Fitting a Helical Minibinder to an Aliivibrio Outer Membrane Protein

The surface covered by the binder was a patch of strands and neighbouring loops, largely hydrophobic, with charged side chains around its margins. It belonged to an outer membrane beta-barrel domain-containing protein from Aliivibrio, and the sequence used may represent a single domain. All structures and outcomes here were computed, and none was measured in an assay.

The target sequence: MNKSAFRLATLLIGLLSTPTYANDIGHLYFGAELSINNETKLNGFLVPLSEVSDIGYNAHLGFLFHTHELVHLGIEAEYRQLGQSNHSNVMIYKGSATFINIKPKFVNSNTQLYSAVLLGIGKVDSHFQTYDATMNYRSTGYQYGIEVGYDFKSGISSFLGYKALKIDEKIIELTSAGPYAGMSYSF

The starting binder, of 64 residues: SDDDDEIDELLQLILIALMILLVQLYRAKEATGGKDPVIVASFYAVRRAIAAYSDELDRREAAK

Backbone model:
Amino acid sequence: MNKSAFRLATLLIGLLSTPTYANDIGHLYFGAELSINNETKLNGFLVPLSEVSDIGYNAHLGFLFHTHELVHLGIEAEYRQLGQSNHSNVMIYKGSATFINIKPKFVNSNTQLYSAVLLGIGKVDSHFQTYDATMNYRSTGYQYGIEVGYDFKSGISSFLGYKALKIDEKIIELTSAGPYAGMSYSF
Amino acid sequence: SDDDDEIDELLQLILIALMILLVQLYRAKEATGGKDPVIVASFYAVRRAIAAYSDELDRREAAK
Repeated sequence: MNKSAFRLATLLIGLLSTPTYANDIGHLYFGAELSINNETKLNGFLVPLSEVSDIGYNAHLGFLFHTHELVHLGIEAEYRQLGQSNHSNVMIYKGSATFINIKPKFVNSNTQLYSAVLLGIGKVDSHFQTYDATMNYRSTGYQYGIEVGYDFKSGISSFLGYKALKIDEKIIELTSAGPYAGMSYSF
Repeated sequence: SDDDDEIDELLQLILIALMILLVQLYRAKEATGGKDPVIVASFYAVRRAIAAYSDELDRREAAK
């Protein structure tokens, strides 16, 4: 086992082992989701390219602050596999990203339903492949979205949402947008 | 250096833009049934440019 990985795991276990004070202020949560029918748009010179990507996978770990009875504030780190889009069998795009998100969560006192807004900034790793070359490019991106879900009393939540990711570099622009669905667990 | 990093980033963006253009030229080539010699020549010229920029980025990386 790598010594750095052991130290990180020990720290994470320690954080999870101190829950009482966190319950008064908020709680940790983690989740996983699928991104379905994401539309990947690429713009360089002329007409934009647009293709639907393969299924994407996302995972997140965050802390939900109990800032108000009806409004909670989530701060989360998210990893995304954006999937692959195929542009006329001439170019393949694959993407992944790491984000820090702010997630205001709006709860209804009469139900376990919630809605949320997602705003994030992060790094996007893009892989472009053609007949004659591949190119890996890392850029700053941002994302935004909306989510609705249901908080089961067990601490499990299920949710649906829609989010868009954008990169704007000098002469190219990339947008990936679509619905997602997933589940989370609150400690 | 900072100047080399800026040149490398620009070359990377140009390569990506050429890859996007290649798809657009391919679609135009197919829409004309491969019978427009300017579109066909442009498609293969962009393929050559992609290879040249990729080679230049490889040479610059090896020199670091």

The binder's first helix supplied most of the interface. Its Leu13, Ile16, Met19, Ile20 and Val23 lay along the patch, while Arg27 and, from the second helix, Arg47 paired with acidic target residues. The starting binder served as the best design so far until a variant surpassed it.

Carrying alanine in place of Leu21 and serine in place of Arg47, the first variant was predicted to bind about as well as the start. Leu21 had rested on the target's Phe45 and Leu46, and Arg47 had lain against its Tyr131 and formed a salt bridge with Asp132. The short replacements only grazed the target, which suggested that neither original side chain was essential. The edits were not kept.

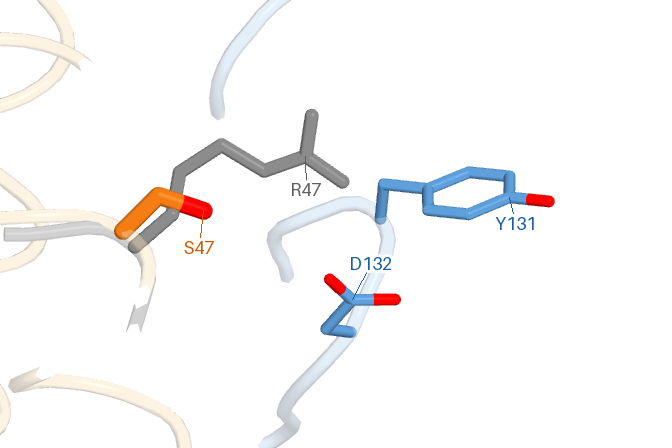
Serine in place of Arg47 near the target's Tyr131 and Asp132, with the old side chain gray, the new one orange and the target's residues blue. Only one of the repeated predictions is pictured each time, with dashes for its possible hydrogen bonds; the text goes by what most predictions agree on, which may be fewer bonds.

Valine in place of Ile20, isoleucine in place of Val23 and leucine in place of Arg27 probably cost affinity, by the prediction. No reliable bound structure emerged. Ile20 and Val23 had both packed against the target's Leu49, and Arg27 had made a salt bridge with its Glu51 and a hydrogen bond to Ser88. Leucine could make neither polar interaction, although the reshaped hydrophobic pair might equally have been responsible.

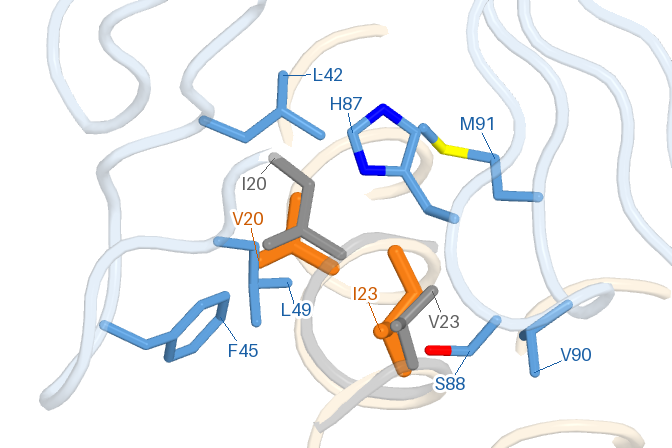
Isoleucine in place of Val23 and valine in place of Ile20, with target residues including Leu42, Leu49, His87 and Val90.

With tyrosine in place of Leu13, histidine in place of Arg27 and lysine in place of Arg47, predicted binding deteriorated. Tyrosine hydrogen-bonded to the target's Tyr137 and Glu169 but gave up leucine's packing on Lys170, Ile171 and Ile172, and the binder's Glu9 lost hold of Tyr137. Histidine kept the bond to Ser88 but not the salt bridge with Glu51, while lysine still paired with Asp132. The losses at positions 13 and 27 were both plausible causes.

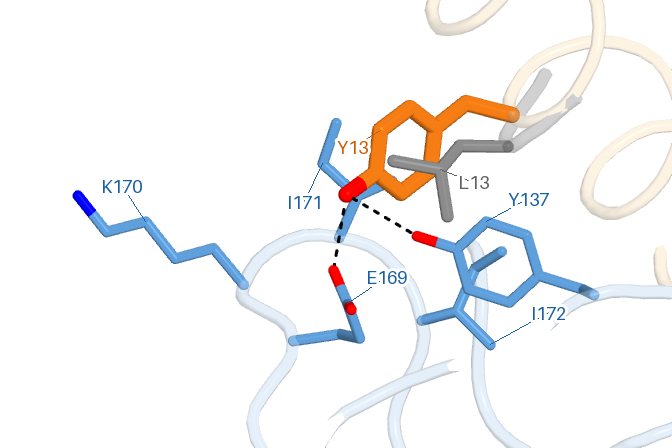
Tyrosine in place of Leu13, with the target's Tyr137 and Glu169 through Ile172.

Carrying tyrosine in place of Gln24, the binder formed a stronger predicted interaction than the start. Glutamine had touched the target's Leu46 and hydrogen-bonded to the backbone of its Val47. Tyrosine preserved that bond and packed against Phe45, Val47 and Leu49, so the gain may have come from covering more hydrophobic surface while still satisfying a backbone group. This variant became the best design so far.

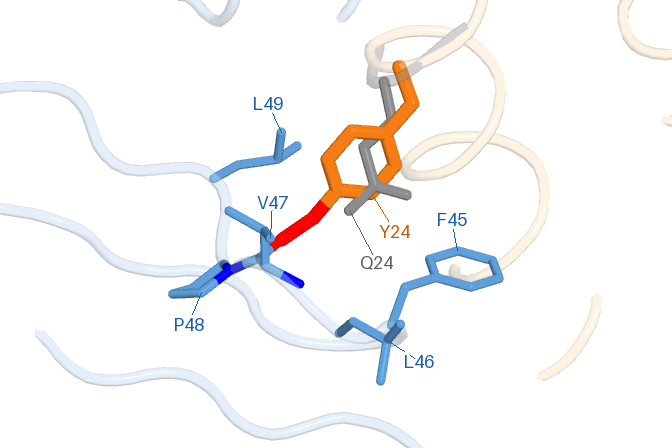
Tyrosine in place of Gln24, with the target's Phe45 through Leu49.

The computed verdict on phenylalanine in place of Ile16 and histidine in place of Phe43 was a large loss of affinity. The complex could no longer be modelled with confidence. Ile16 had sat among the target's Phe128, Met135, Tyr137 and Ile172, whereas the binder's Phe43 had only brushed Tyr131. Crowding by a rigid ring at position 16 seemed the likelier cause, though neither edit was tried alone.

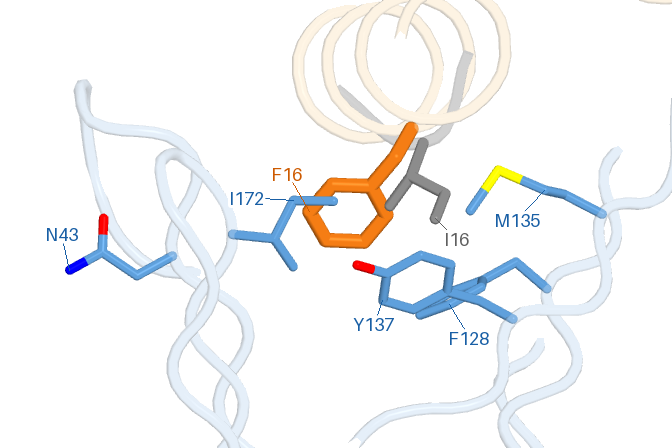
Phenylalanine in place of Ile16, with target residues including Phe128, Met135, Tyr137 and Ile172.

With phenylalanine in place of Tyr24, phenylalanine in place of Arg47 and glutamate in place of Leu57, predicted binding fell sharply. Again there was no dependable structure. The edits removed the hydroxyl suited to bonding with the backbone of the target's Val47, removed the charge that paired with its Asp132, and put an acid near its Met135. Since serine had been tolerated at position 47, the missing salt bridge was unlikely to be the whole explanation.

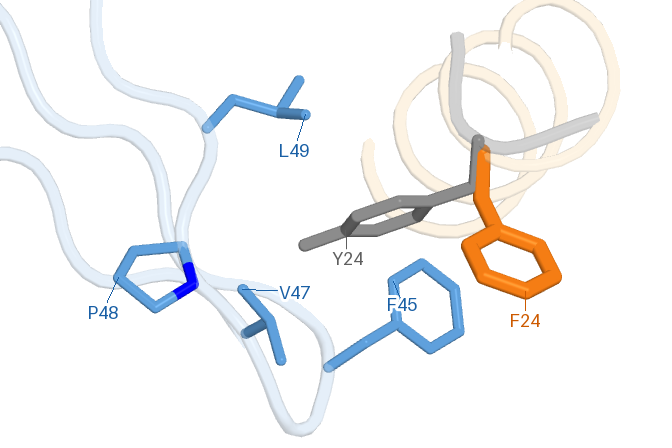
Phenylalanine in place of Tyr24, laid onto the earlier design's pose, with the target's Phe45, Val47, Pro48 and Leu49.

Carrying valine in place of Leu22 and asparagine in place of Val23, the binder was expected to bind much more weakly than the best design so far. Leu22 had packed on the target's Val90, Thr130 and Tyr131, and the shorter valine scarcely reached that surface. Asn23 stayed against the target's Leu49, His87 and Val90 but lost Met91. Placing an amide in these mostly nonpolar surroundings probably cost it hydrogen bonds to water without replacing them, and the thinner packing at position 22 may have added to the loss.

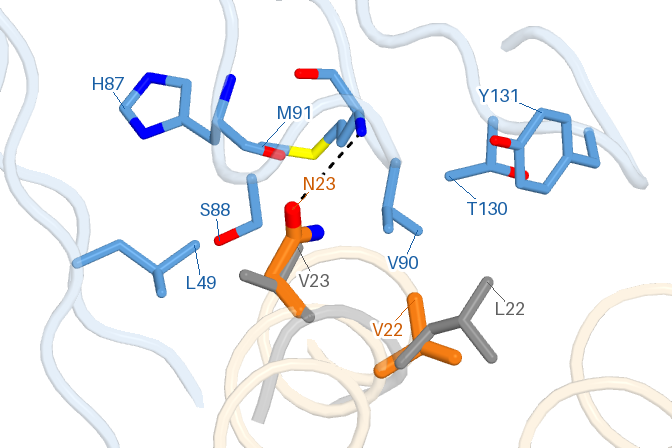
Asparagine in place of Val23 and valine in place of Leu22, with target residues including Leu49, His87, Val90, Met91 and Thr130.

Phenylalanine in place of Leu13, asparagine in place of Leu15 and tyrosine in place of Leu21 brought a probable drop in modelled affinity. Phe13 lay against the target's Tyr137, Glu169, Ile171 and Ile172 but left Lys170. Asn15 set a polar group on the target's hydrophobic Met135, and Tyr21 touched its Val47 instead of Phe45. Both variants with a ring at position 13 had now lost ground, though each carried other edits.

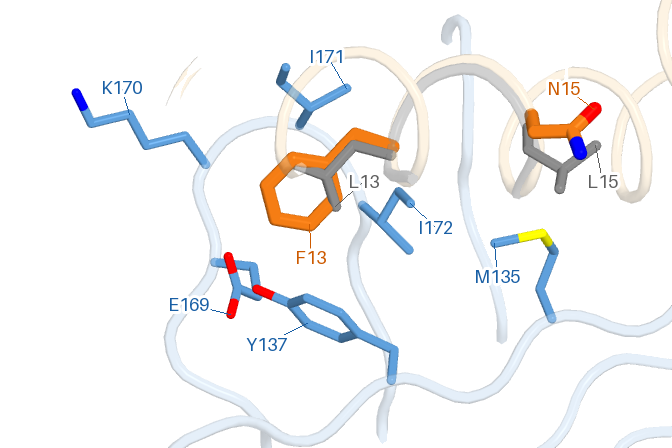
Phenylalanine in place of Leu13 and asparagine in place of Leu15, with the target's Met135, Tyr137 and Glu169 through Ile172.

With arginine in place of Met19, predicted binding deteriorated severely. This single edit left the binder without a credible placement. Methionine had nestled among the target's Met91, Phe128, Thr130, Ala133, Thr134 and Met135. None of these offered a countercharge, so burying a bulky, charged group there was presumably too costly.

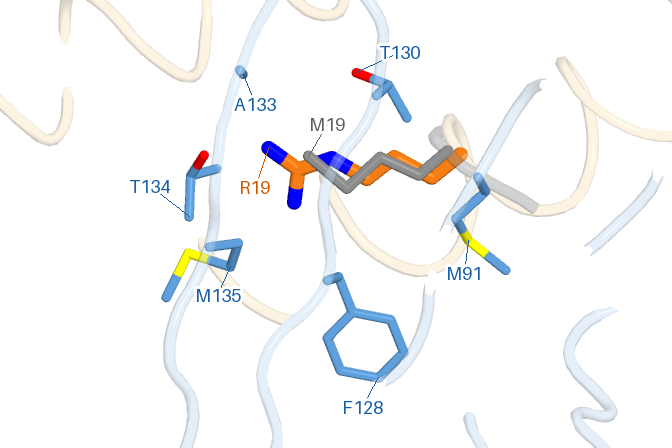
Arginine in place of Met19, laid onto the earlier design's pose, with target residues including Met91, Phe128, Thr130 and Met135.

Carrying tyrosine in place of Leu22, the binder roughly matched the best design so far in predicted strength. The ring maintained packing on the target's Val90 and Thr130, though not on Tyr131. The position evidently had room for a larger side chain but gained nothing from it, and leucine stayed.

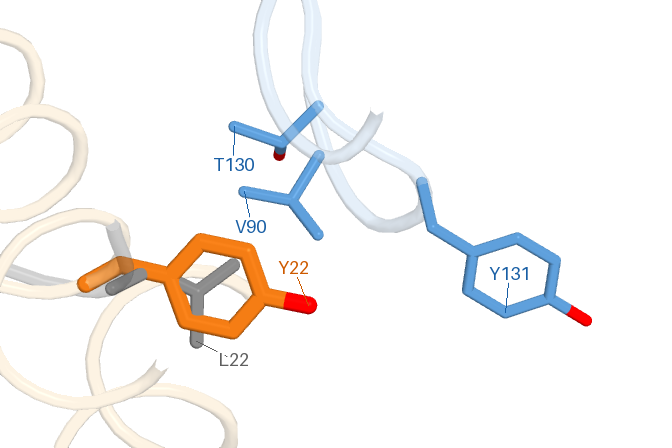
Tyrosine in place of Leu22, with the target's Val90, Thr130 and Tyr131.

Glutamine in place of Tyr24, together with lysine in place of Arg47, probably lowered affinity, according to the model. Glutamine kept the hydrogen bond to the backbone of the target's Val47 but traded the ring's broad packing for contact with Leu46. Lysine retained the salt bridge with the target's Asp132 and lost touch with Tyr131. The result was consistent with undoing the earlier gain at position 24.

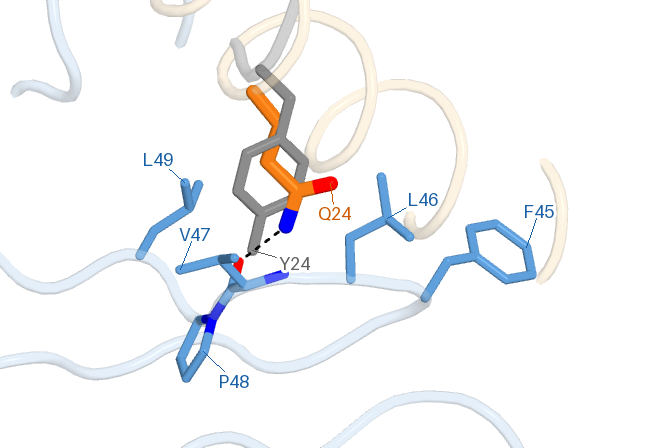
Glutamine in place of Tyr24, with the target's Phe45 through Leu49.

With isoleucine in place of Leu13 and lysine in place of Arg47, predicted binding remained essentially unchanged. Isoleucine preserved the packing on the target's Tyr137, Lys170 and Ile171 and added Ile172, while lysine again paired with Asp132. Neither edit was adopted, but the result suggested that lysine had contributed little to the earlier losses.

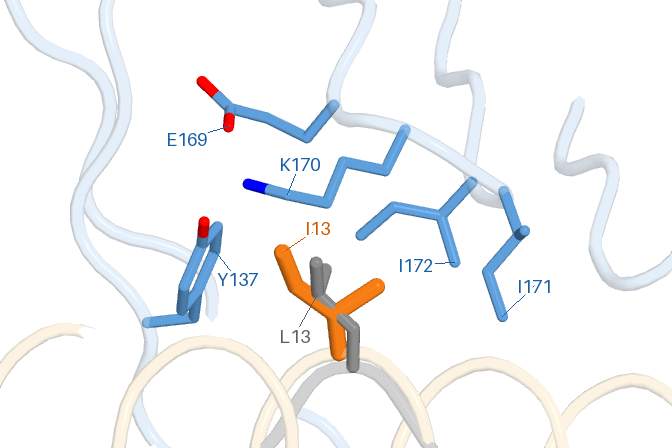
Isoleucine in place of Leu13, with the target's Tyr137 and Glu169 through Ile172.

Carrying asparagine in place of Tyr24, valine in place of Tyr53 and glutamate in place of Asp58, the binder was computed to bind about as well as the best design so far. Asparagine touched the target's Leu46 and Val47 and kept the backbone hydrogen bond, while binder positions 53 and 58 made no lasting target contact before or after. A ring at position 24 was therefore not indispensable, although the contacts did not explain why this variant held level when the glutamine variant had not. Tyrosine was retained.

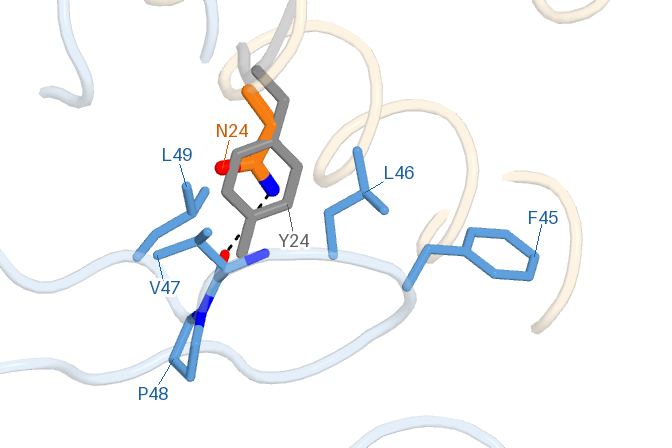
Asparagine in place of Tyr24, with the target's Phe45 through Leu49.

The prediction for aspartate in place of Glu9 and glutamine in place of Leu13 was a probable gain in affinity. Gln13 kept much of leucine's packing and added hydrogen bonds to the target's Tyr137 and to the backbone of Lys170, Ile171 and Ile172. A flexible side chain ending in an amide can both donate and accept such bonds, which suits an exposed stretch of backbone. Asp9 still bonded to Tyr137, and the binder's Glu6 took over the salt bridge with Lys170. The new bonds offered the likeliest explanation, but the edits were not separated, and both passed into the new best design so far.

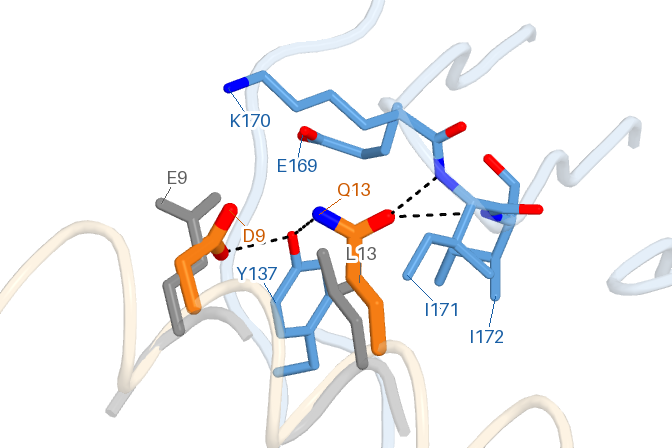
Glutamine in place of Leu13 and aspartate in place of Glu9, with the target's Tyr137 and Glu169 through Ile172.

With threonine in place of Val46, predicted binding stayed much the same. This position on the binder's second helix had no steady contact with the target as either residue, and the edit was set aside.

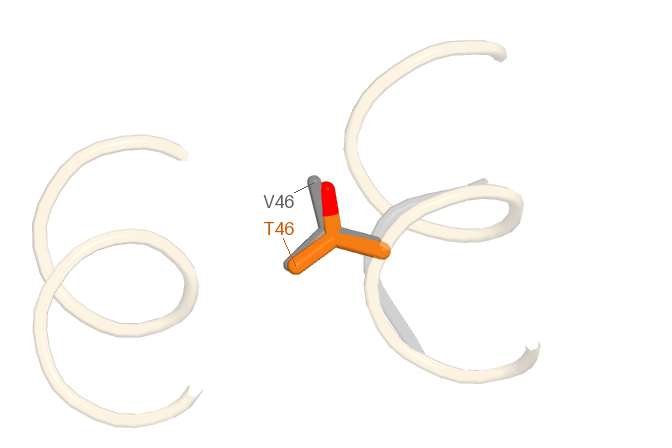
Threonine in place of Val46, with no target residue close enough to be drawn.

Carrying threonine in place of Ile14, glutamine in place of Tyr24 and threonine in place of Val46, the binder formed a stronger predicted interaction than the best design so far. Ile14 had only skimmed the target's Ile171, whereas Thr14 packed on its Phe45. Tyr24 had by then been hydrogen-bonding to the target backbone from Val47 to Leu49; Gln24 bonded to the backbone of Pro48 and packed on Val47, which the binder's Ile20 and Leu21 now also reached. Thr46 remained out of contact and had been neutral alone. Because glutamine had earlier fared worse than tyrosine, the gain may have depended on Thr14 or on the altered surroundings. All three edits were kept.

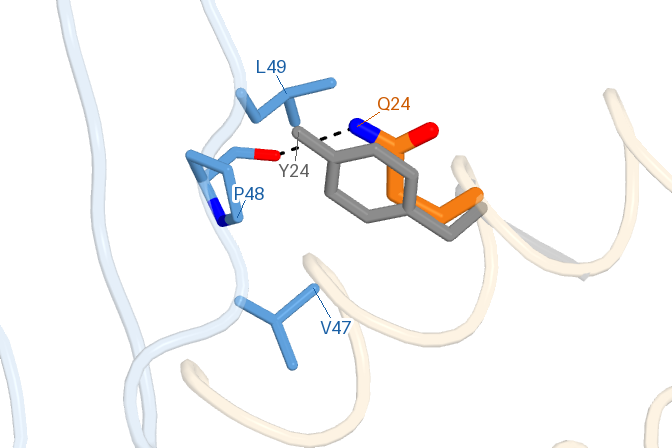
Glutamine in place of Tyr24, with the target's Val47, Pro48 and Leu49.

This variant was the best overall, with a confidently modelled interface and far better predicted binding than the start. It differed from the start by Asp9, Gln13, Thr14 and Thr46, position 24 having returned to glutamine.

The final sequence: SDDDDEIDDLLQQTLIALMILLVQLYRAKEATGGKDPVIVASFYATRRAIAAYSDELDRREAAK

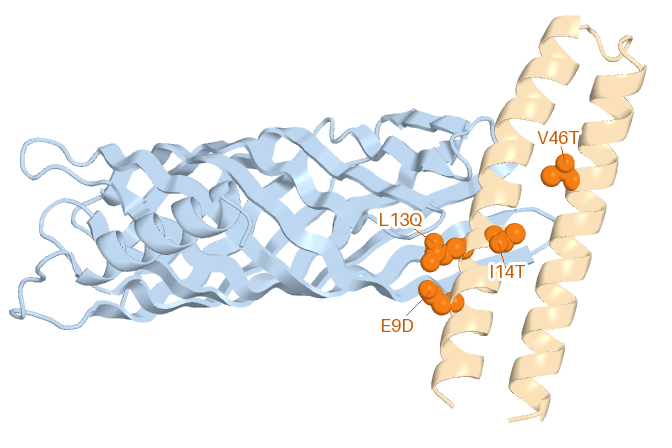
The whole final complex, with the target pale blue, the binder pale orange and the side chains that differ from the start shown as orange spheres.

For this target, the predictions favored a helix with an aliphatic middle and polar groups toward either end. The middle consisted of the binder's Ile16 and Met19 near the target's Phe128 and Met135, and its Ile20 and Val23 against Leu49. At one end, the favored design used Gln13 to bond with the backbone of the target's 170 to 172 stretch, supported by acids at binder positions 6 and 9. At the other, it kept a hydrogen-bonding side chain at position 24, whose best size depended on context, and Arg27 opposite the target's Glu51. Binder position 22 accepted leucine or tyrosine, and positions 21, 46 and 47 tolerated some substitution. The clearest thing to avoid was arginine at position 19. On the weaker evidence of combined edits, the predictions also disfavored rings at positions 13 and 16, asparagine at 15 and 23, shortening Leu22, and giving up the hydrogen-bonding group at 24 or the positive charge at 27.